Biochemist: Which surface does this nanobody cover on its target, an RNase H type-1 domain-containing protein from Trifolium?

The target sequence is: MPASGWVCLNTDGASKGEAGASGCGGILQHDNGTWLAGFAKFLGNTTAYMAEIWGLYEGLCLARNLGITRLEVQVDSEALVKAIQGSNVGGNMYWNIMKKIQELLNLDWEIRLTHIYREANRCADILANMGSNLAANKMIYEEPPLEVRQVLFDDFRGVSLPRVVLM

The starting nanobody is: EVQLAESGGGLVEPGGSLRLSCAASGRIESVLTMGWGRQAPGKQRELVATITEGGDTDYVDSVKGRFTISRDNAKNTVYLQMNSLKPEDTAVYYCNAKAILRDGTLVVSWGQGTQVTVSS

Predicted complex (target, then binder):
């Protein structure tokens, strides 16, 4: 639950089968639950765990680019949370991107990072799956895309017309 | 949440020394990394030195050999011994901590800052 004055970032990764077409995605919401931004990114062929790592990285970059100074980060992977908290994971395979994540976490902002259940991460999951199917490398959504409006509507929050910004 | 209490800044002549300290408090399960950043006027904040709970240290090149970071794990306190100070070290110095709270939350926080001024 984000505190007042905090922006919430939810991220996820998706992979089609083992090491198939993959994507990542995420959503930034104000502390009242309204849409701030979202993203989806095509990752090529990689694993689900690598896709989750990329989702976190891209989400942090987006939040930083938007000038966010207080960020609650929520992911549904316990393995990712533990890797962020602890030592090296998987030798050098993940080291380069994990180092970049650690650098982002240490910028001049306030960070809280928590694990959430997958059922609480539905928008991020939808965006990650959209990413695995993108023709472009990455999409930034200033308005909720149609695919996530059902989840947002079910939460009785406002729905805005979609606006797609290519990166 | 984590509260960071800094002290030790001040005005010093070139070549002088200062020692900064910072204590972390709150509902903390563990403090993973503590460190110091600094921000000079018109510049971005940069990490200067970090120290892990196991004692591994890292420094930005411009302070190697002059600054020494240390910590007291029992008090969740980090120290920065700054020797051979130069005018380019003038900045606000901020304590930084990466910690796990009792509820499992990872937090990364900064203190309020303490001014270090090196001038004749």
């Amino acid at each position: 639950m984000p505190a007042s004055g905090w922006v919430c970032l939810n991220t996820d990764g998706a992979s089609k089968g083992e090491a198939g077409a993959s994507g990542c995605g995420g959503i930034l919401q104000h502390d009242n639950g309204t849409w701030l931004a979202g993203f989806a990114k095509f990752l090529g062929n990689t694993t689900a765990y690598m896709a989750e790592i990329w989702g976190l990285y891209e989400g942090l970059c987006l939040a930083r680019n938007l000038g966010i100074t207080r960020l609650e980060v929520q992911v549904d992977s316990e393995a990712l949370v533990k890797a962020i908290q602890g030592s090296n994971v998987g030798g050098n395979m993940y080291w380069n991107i994990m180092k970049k994540i650690q650098e982002l976490l240490n910028l001049d902002w306030e960070i809280r990072l928590t694990h959430i259940y997958r059922e609480a991460n539905r928008c991020a999951d939808i965006l990650a799956n959209m990413g695995s199917n993108l023709a472009a490398n990455k999409m930034i959504y200033e308005e909720p895309p149609l695919e996530v409006r059902q989840v947002l509507f079910d939460d009785f929050r406002g729905v805005s017309l979609p606006r797609v910004v290519l990166m | 949440e984590v509260q960071l209490a800094e002290s030790g800044g001040g005005l010093v002549e070139p070549g002088g020394s200062l020692r900064l300290s910072c204590a972390a408090s709150g509902r903390i399960e563990s403090v993973l990394t503590m460190g110091w950043g600094r921000q000079a006027p018109g510049k971005q904040r940069e990490l200067v030195a970090t120290i892990t709970e196991g004692g591994d240290t890292d420094y930005v090149d411009s302070v190697k050999g002059r600054f020494t970071i240390s910590r007291d794990n029992a008090k969740n306190t980090v120290y920065l011994q700054m020797n051979s100070l130069k005018p380019e070290d003038t900045a606000v110095y901020y304590c930084n901590a990466k910690a796990i709270l009792r509820d499992g939350t990872l937090v990364v926080s900064w203190g309020q800052g303490t001014q270090v001024t090196v001038s004749s």

Structural biologist: It covers a strand, target Glu110 to Thr114, and nearby helices bearing Gln85 and Gln102. The binder's CDR3 loop pairs with that strand, backbone to backbone. All structures and binding verdicts here come from modelling the interface, not from measurement. Numbering runs sequentially along each chain.

Biochemist: What happens with binder Ile100 to Phe, Leu101 to Tyr and Gly104 to Leu?

Structural biologist: Ile100 rests on target Gln85, which Gly104's backbone hydrogen-bonds, and Leu101 grazes target Arg112. This candidate is predicted to bind far worse, with no reliable placement. The added bulk may not fit.

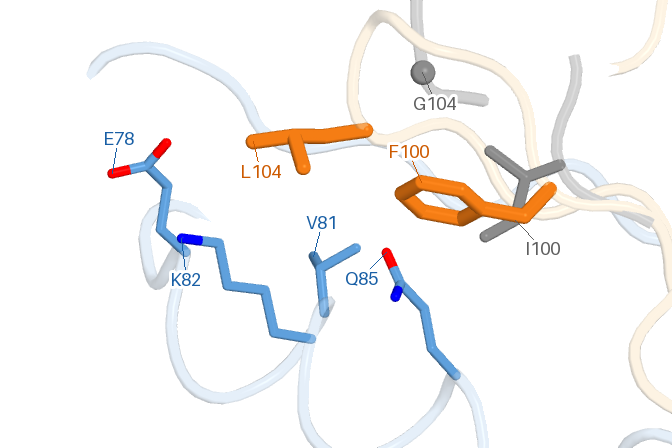
Gly104 to Leu and Ile100 to Phe near target Val81 and Gln85, with old side chains gray, new ones orange and target residues blue. Throughout, dashed lines are the polar contacts of just the one model drawn; the description keeps to bonds found in a majority of the models.

Biochemist: And Thr105 to Lys?

Structural biologist: Thr105 lies against target Arg112 and Thr114. The substitution is predicted to be very harmful, leaving the binding geometry uncertain. Lysine's length or positive charge may sit badly beside arginine.

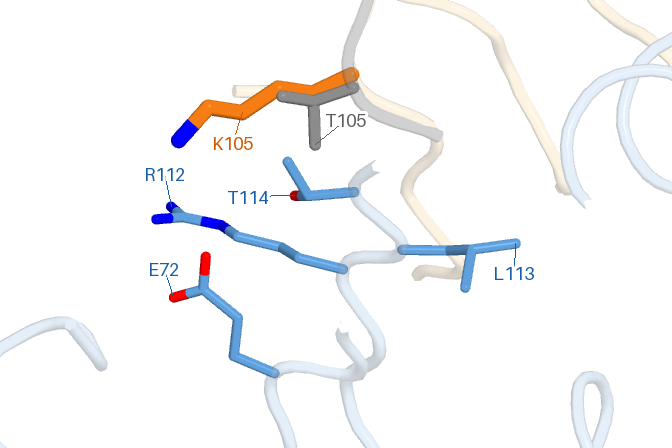
Thr105 to Lys beside target Arg112 and Thr114.

Biochemist: What about Thr105 to Leu?

Structural biologist: Replacing the same threonine gives a much poorer predicted binder, again without a dependable pose. Leucine is neutral, so charge alone cannot explain both results; threonine's compact, polar shape may matter.

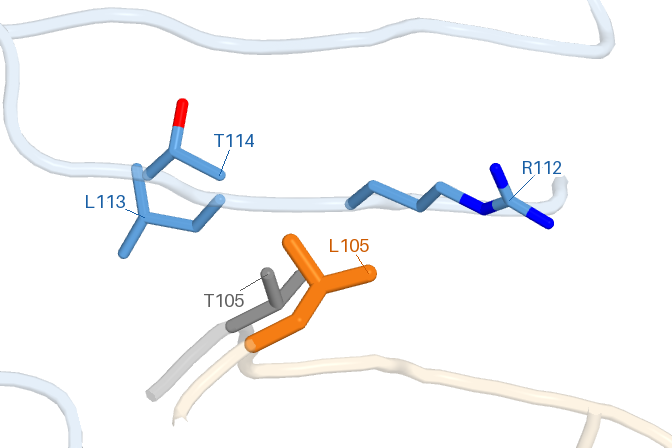
Thr105 to Leu beside target Arg112, Leu113 and Thr114.

Biochemist: How do Lys98 to Gln, Thr105 to Tyr and Leu106 to Ile fare together?

Structural biologist: Besides the threonine's contacts, these involve Lys98's hydrogen bond to target Gln102 and Leu106's packing against target Ile84, Gln85 and Leu113. They are predicted to impair binding greatly, and no trustworthy complex emerges. Losing Thr105 is one plausible cause.

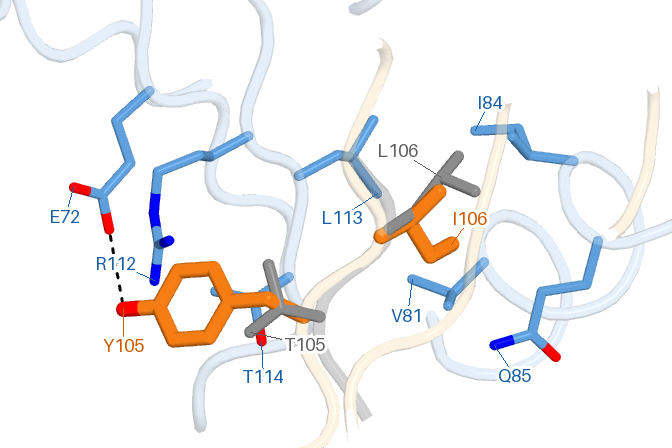
Leu106 to Ile and Thr105 to Tyr near target Ile84, Gln85, Arg112 and Leu113.

Biochemist: What of Leu32 to Asn and Thr33 to Val in CDR1, with Arg102 to Asp in CDR3?

Structural biologist: Only Leu32 has a steady partner, target Gln85. The candidate is predicted to bind much worse. Its placement is unresolved, so contacts cannot identify the cause.

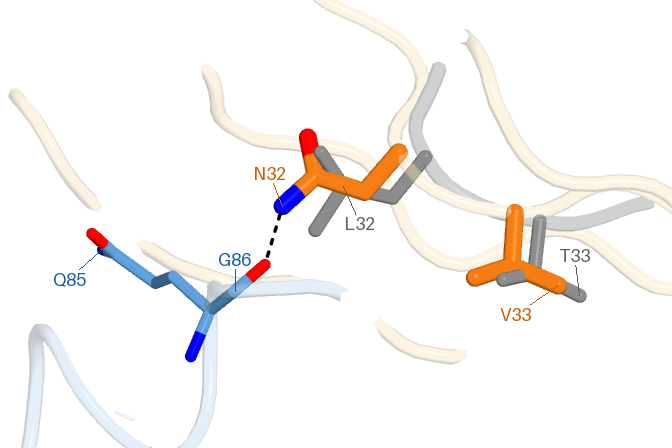
Leu32 to Asn and Thr33 to Val near target Gln85 and Gly86.

Biochemist: And Lys98 to Leu alone?

Structural biologist: That CDR3 lysine donates a hydrogen bond to target Gln102. Replacing it is predicted to be very harmful, with no convincing pose. Leucine's side chain cannot make that bond, which probably matters. The starting design remains the current lead.

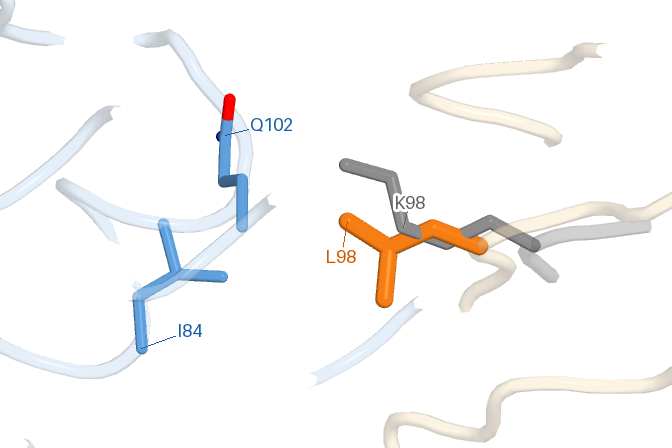
Lys98 to Leu near target Ile84 and Gln102.

Biochemist: What comes of Leu32 to His, Thr52 to Ser and Leu106 to Ile?

Structural biologist: Both leucines touch target Gln85, while Thr52, in CDR2, has no steady contact. This is a better predicted binder and becomes the current lead. His32 hydrogen-bonds to target Gln85's backbone, and Ile106 preserves leucine's packing and backbone pairing with target Leu113. Binder Val108 and Trp110 lose packing against target Ile111 and Leu107, respectively. The new bond may help, but no substitution is isolated.

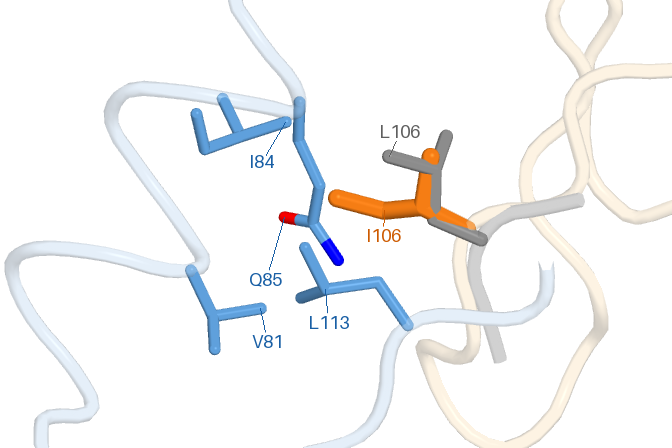
Leu106 to Ile among target Val81, Ile84, Gln85 and Leu113.

Biochemist: From there, what about His32 to Asn?

Structural biologist: Histidine supplies that bond to target Gln85. The swap is predicted to improve binding and is carried forward. Asn32 only brushes target Gln85, Gly86 and Ser87, so contacts don't explain the gain. Its earlier poor showing may reflect the accompanying substitutions.

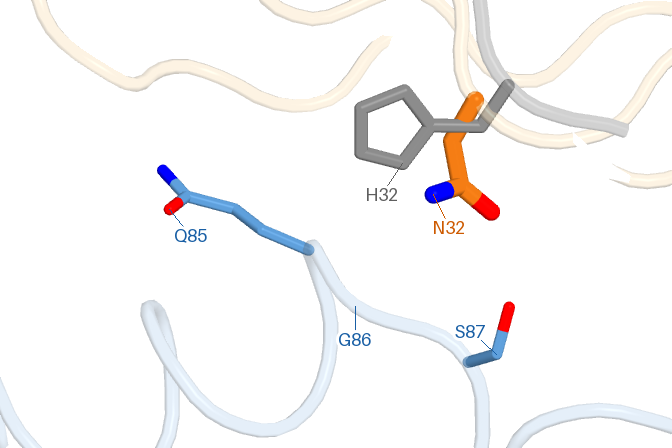
His32 to Asn beside target Gln85, Gly86 and Ser87.

Biochemist: How does Gly104 to Ile do?

Structural biologist: The glycine's backbone bonds to target Gln85. This candidate is predicted to bind far worse. Ile104 loses the bond and merely skims target Glu78, Val81, Gln85 and Leu113, although binder Ile106 gains packing against that valine. Glycine may allow a backbone shape that branched isoleucine resists.

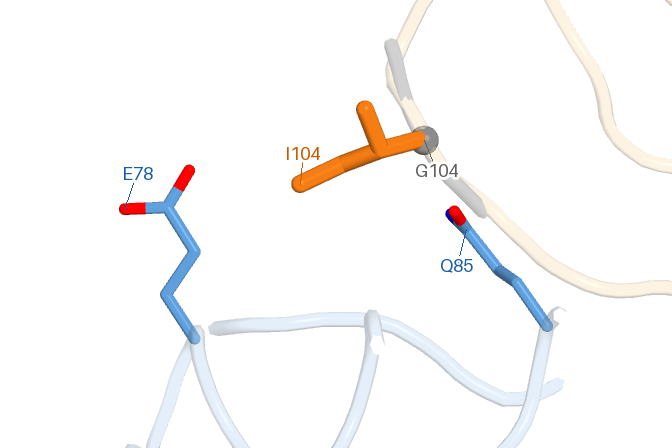
Gly104 to Ile near target Glu78 and Gln85.

Biochemist: And Asn32 to Leu, Ser52 to Thr and Arg102 to Asp?

Structural biologist: Asn32 and Ser52 lightly touch target Ser87; Arg102 has no steady partner. The result is a much poorer predicted binder. Leu32 again leans on target Gln85, and binder Ser109 gains a hydrogen bond to target Glu110, while Thr52 and Asp102 make no lasting contact. Asp102 appears in both this and an earlier unfavorable combination, hinting at a charge effect without establishing one.

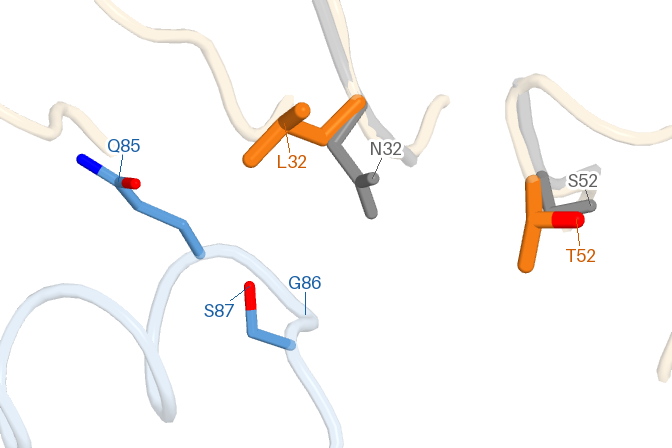
Asn32 to Leu and Ser52 to Thr near target Gln85, Gly86 and Ser87.

Biochemist: What does Val108 to Trp do?

Structural biologist: This CDR3 valine sits against target Leu105 and Asn106, pairing its backbone with target Ile111. The substitution is predicted to be harmless but no real gain, so the current lead stands. Trp108 adds packing against target Ile84, Ile111 and Leu113. However, binder Lys98 trades its bond to target Gln102 for contacts with Gln85, and binder Glu1 loses its salt bridge to target Arg112. These changes may cancel.

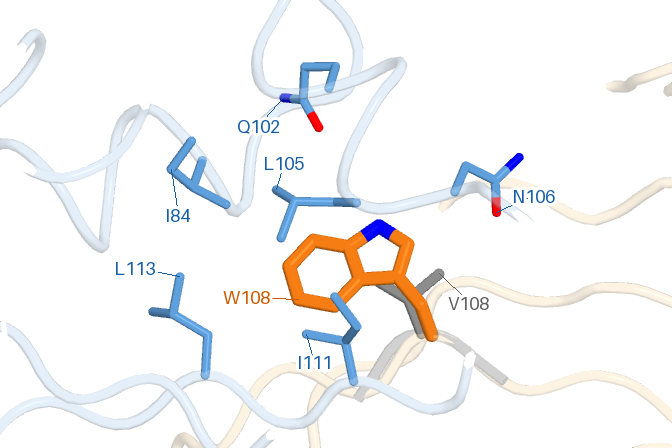
Val108 to Trp among target Ile84, Leu105, Asn106, Ile111 and Leu113.

Biochemist: How about Lys98 to Leu, Ile106 to Met and Val107 to Met?

Structural biologist: In the current lead, Lys98 bonds to target Gln102 and the backbones of Ile84 and Gly86. Ile106 pairs with target Leu113, and Val107 grazes target Ile111 and Arg112. The set is predicted to impair binding severely, with no reliable pose. Losing lysine could suffice, given its earlier replacement alone.

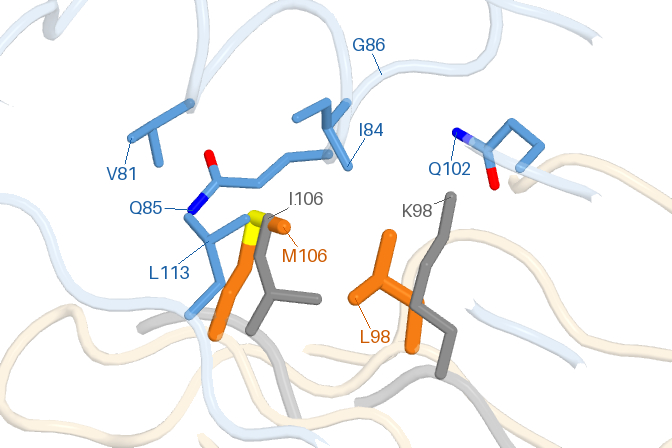
Ile106 to Met and Lys98 to Leu near target Ile84, Gly86, Gln102 and Leu113.

Biochemist: And Thr105 to Asn?

Structural biologist: Threonine still spans target Arg112 and Thr114. The candidate is predicted to bind worse. Asn105 keeps only the Thr114 contact, although binder Asn32 gains a hydrogen bond to target Ser87. Polarity alone apparently cannot replace threonine's fit.

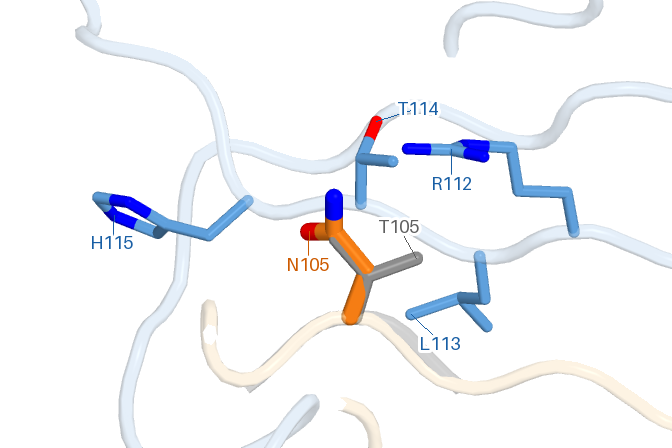
Thr105 to Asn beside target Arg112 and Thr114.

Biochemist: What follows from Glu53 to Ser, Thr57 to Ala and Val108 to Leu?

Structural biologist: The first two, in CDR2, lack steady contacts; Val108 meets target Leu105 and Asn106. Together they are predicted to be helpful, and this becomes the current lead. Leu108 nestles against target Leu105 and Ile111, retaining the backbone pairing, and binder Lys98 gains packing against target Gln85. Ser53 and Ala57 stay unengaged. Better hydrophobic fit is plausible, though this candidate alone cannot assign credit.

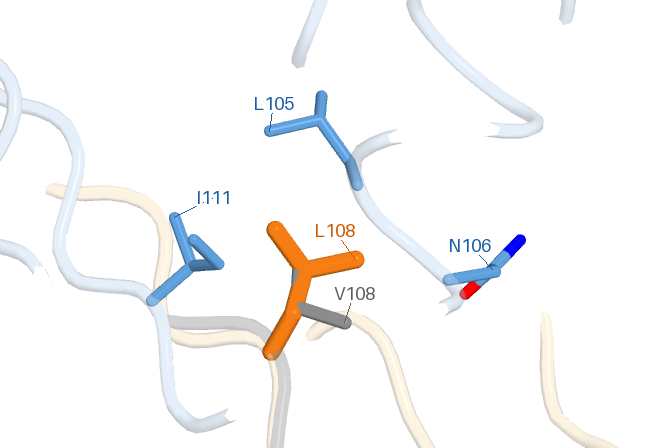
Val108 to Leu among target Leu105, Asn106 and Ile111.

Biochemist: What about Asn32 to Thr?

Structural biologist: Asparagine skims target Gln85, Gly86 and Ser87. Threonine makes a poorer predicted binder. It brushes only Gln85, and binder Lys98 loses its packing there. Asparagine's longer amide side chain may suit this polar loop better.

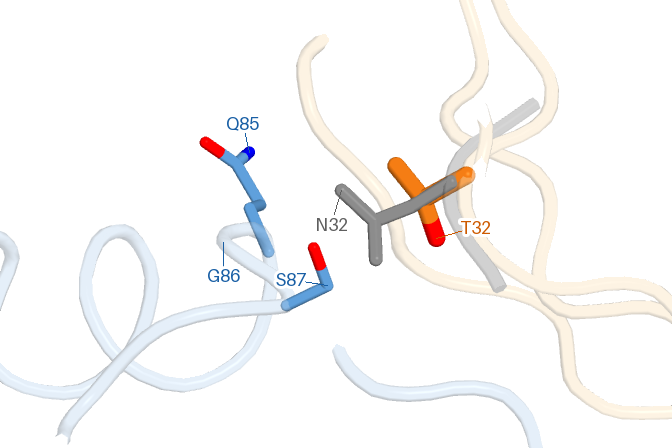
Asn32 to Thr beside target Gln85, Gly86 and Ser87.

Biochemist: And Lys98 to His, Gly104 to Ser and Thr105 to Asp?

Structural biologist: Lys98 bonds to target Ile84, Gly86 and Gln102, Gly104 bonds to target Gln85, and Thr105 touches target Arg112. The combination is predicted to be very harmful, and its placement is uncertain. Each position is sensitive alone, so any could contribute.

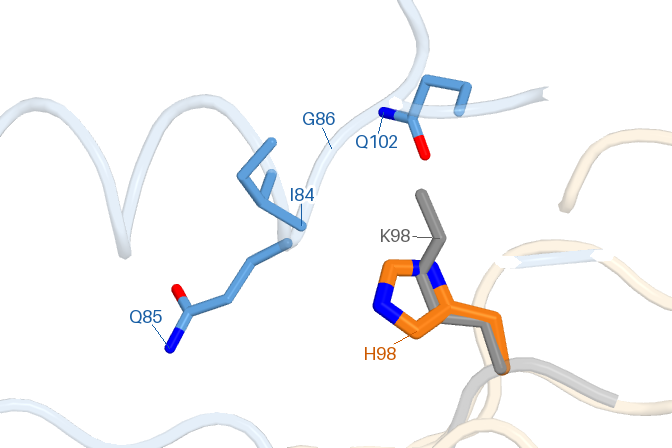
Lys98 to His, laid onto the earlier design's pose, near target Ile84, Gln85, Gly86 and Gln102.

Biochemist: What does Leu108 to Val show?

Structural biologist: Leucine lies against target Leu105 and Ile111. Reverting it is predicted to impair binding. Valine exchanges packing on target Ile111 for Asn106, and binder Lys98 no longer rests on target Gln85. This isolates a benefit from leucine, probably its longer hydrophobic reach.

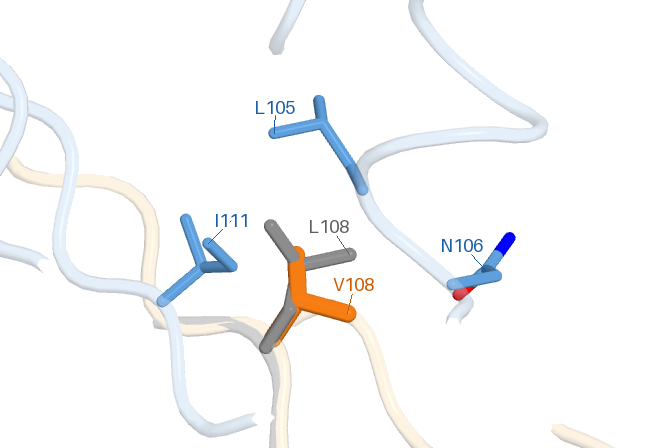
Leu108 to Val among target Leu105, Asn106 and Ile111.

Biochemist: How do Ser52 to Val, Thr105 to Lys and Val107 to Phe fare?

Structural biologist: Ser52 grazes target Ser87, Thr105 leans on target Arg112, and Val107 skims target Ile111 and Arg112. This candidate is predicted to bind far worse, without a credible pose. Lys105 is a likely contributor, given its effect alone.

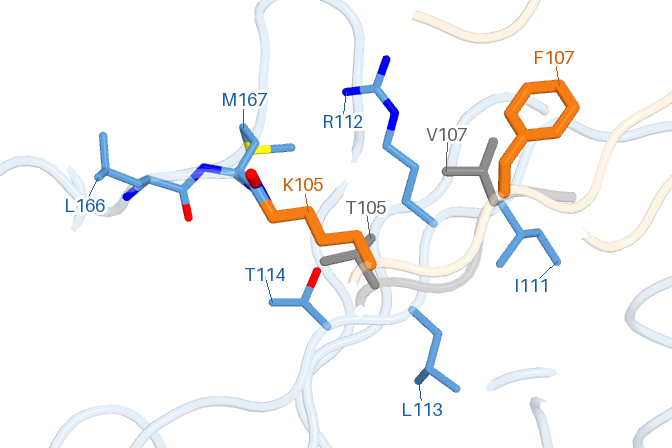
Thr105 to Lys and Val107 to Phe near target Ile111, Arg112 and Thr114.

Biochemist: Which design comes out best overall?

Structural biologist: The current lead, carrying Asn32, Ser52, Ser53, Ala57, Ile106 and Leu108, is a far better predicted binder than the start, with a confidently modelled interface.

Its sequence is: EVQLAESGGGLVEPGGSLRLSCAASGRIESVNTMGWGRQAPGKQRELVATISSGGDADYVDSVKGRFTISRDNAKNTVYLQMNSLKPEDTAVYYCNAKAILRDGTIVLSWGQGTQVTVSS

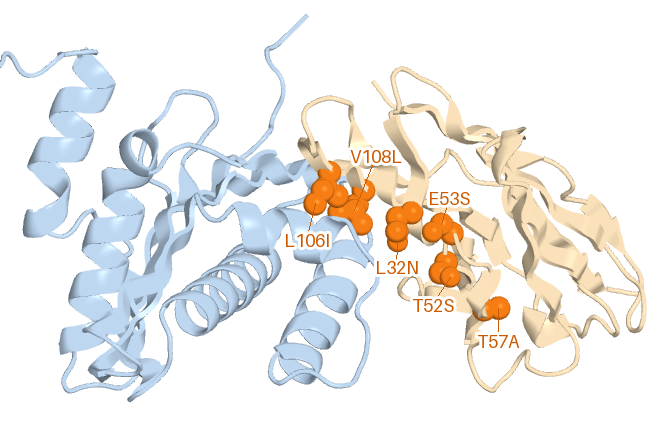
The whole final complex, with the target pale blue, the binder pale orange and side chains that differ from the start as orange spheres.

Biochemist: So what does this target want from a binder?

Structural biologist: The predictions favor a CDR3 whose Ile106 and Leu108 pair with the backbones of target Leu113 and Ile111 while covering nearby hydrophobic side chains. They favor Lys98 for hydrogen bonds to target Ile84, Gly86 and Gln102, Gly104 beside target Gln85, and compact Thr105 against target Arg112. Binder Ile100, Asn96, Arg45 and Trp110 add contacts with target Gln85, Asn106, Asp108 and Leu107, respectively.

At binder position 32, they prefer asparagine to histidine or threonine. At 108, leucine beats valine, whereas bulky tryptophan only matches valine. They argue against making position 98 hydrophobic, putting a bulky side chain at 104, or replacing the threonine at 105.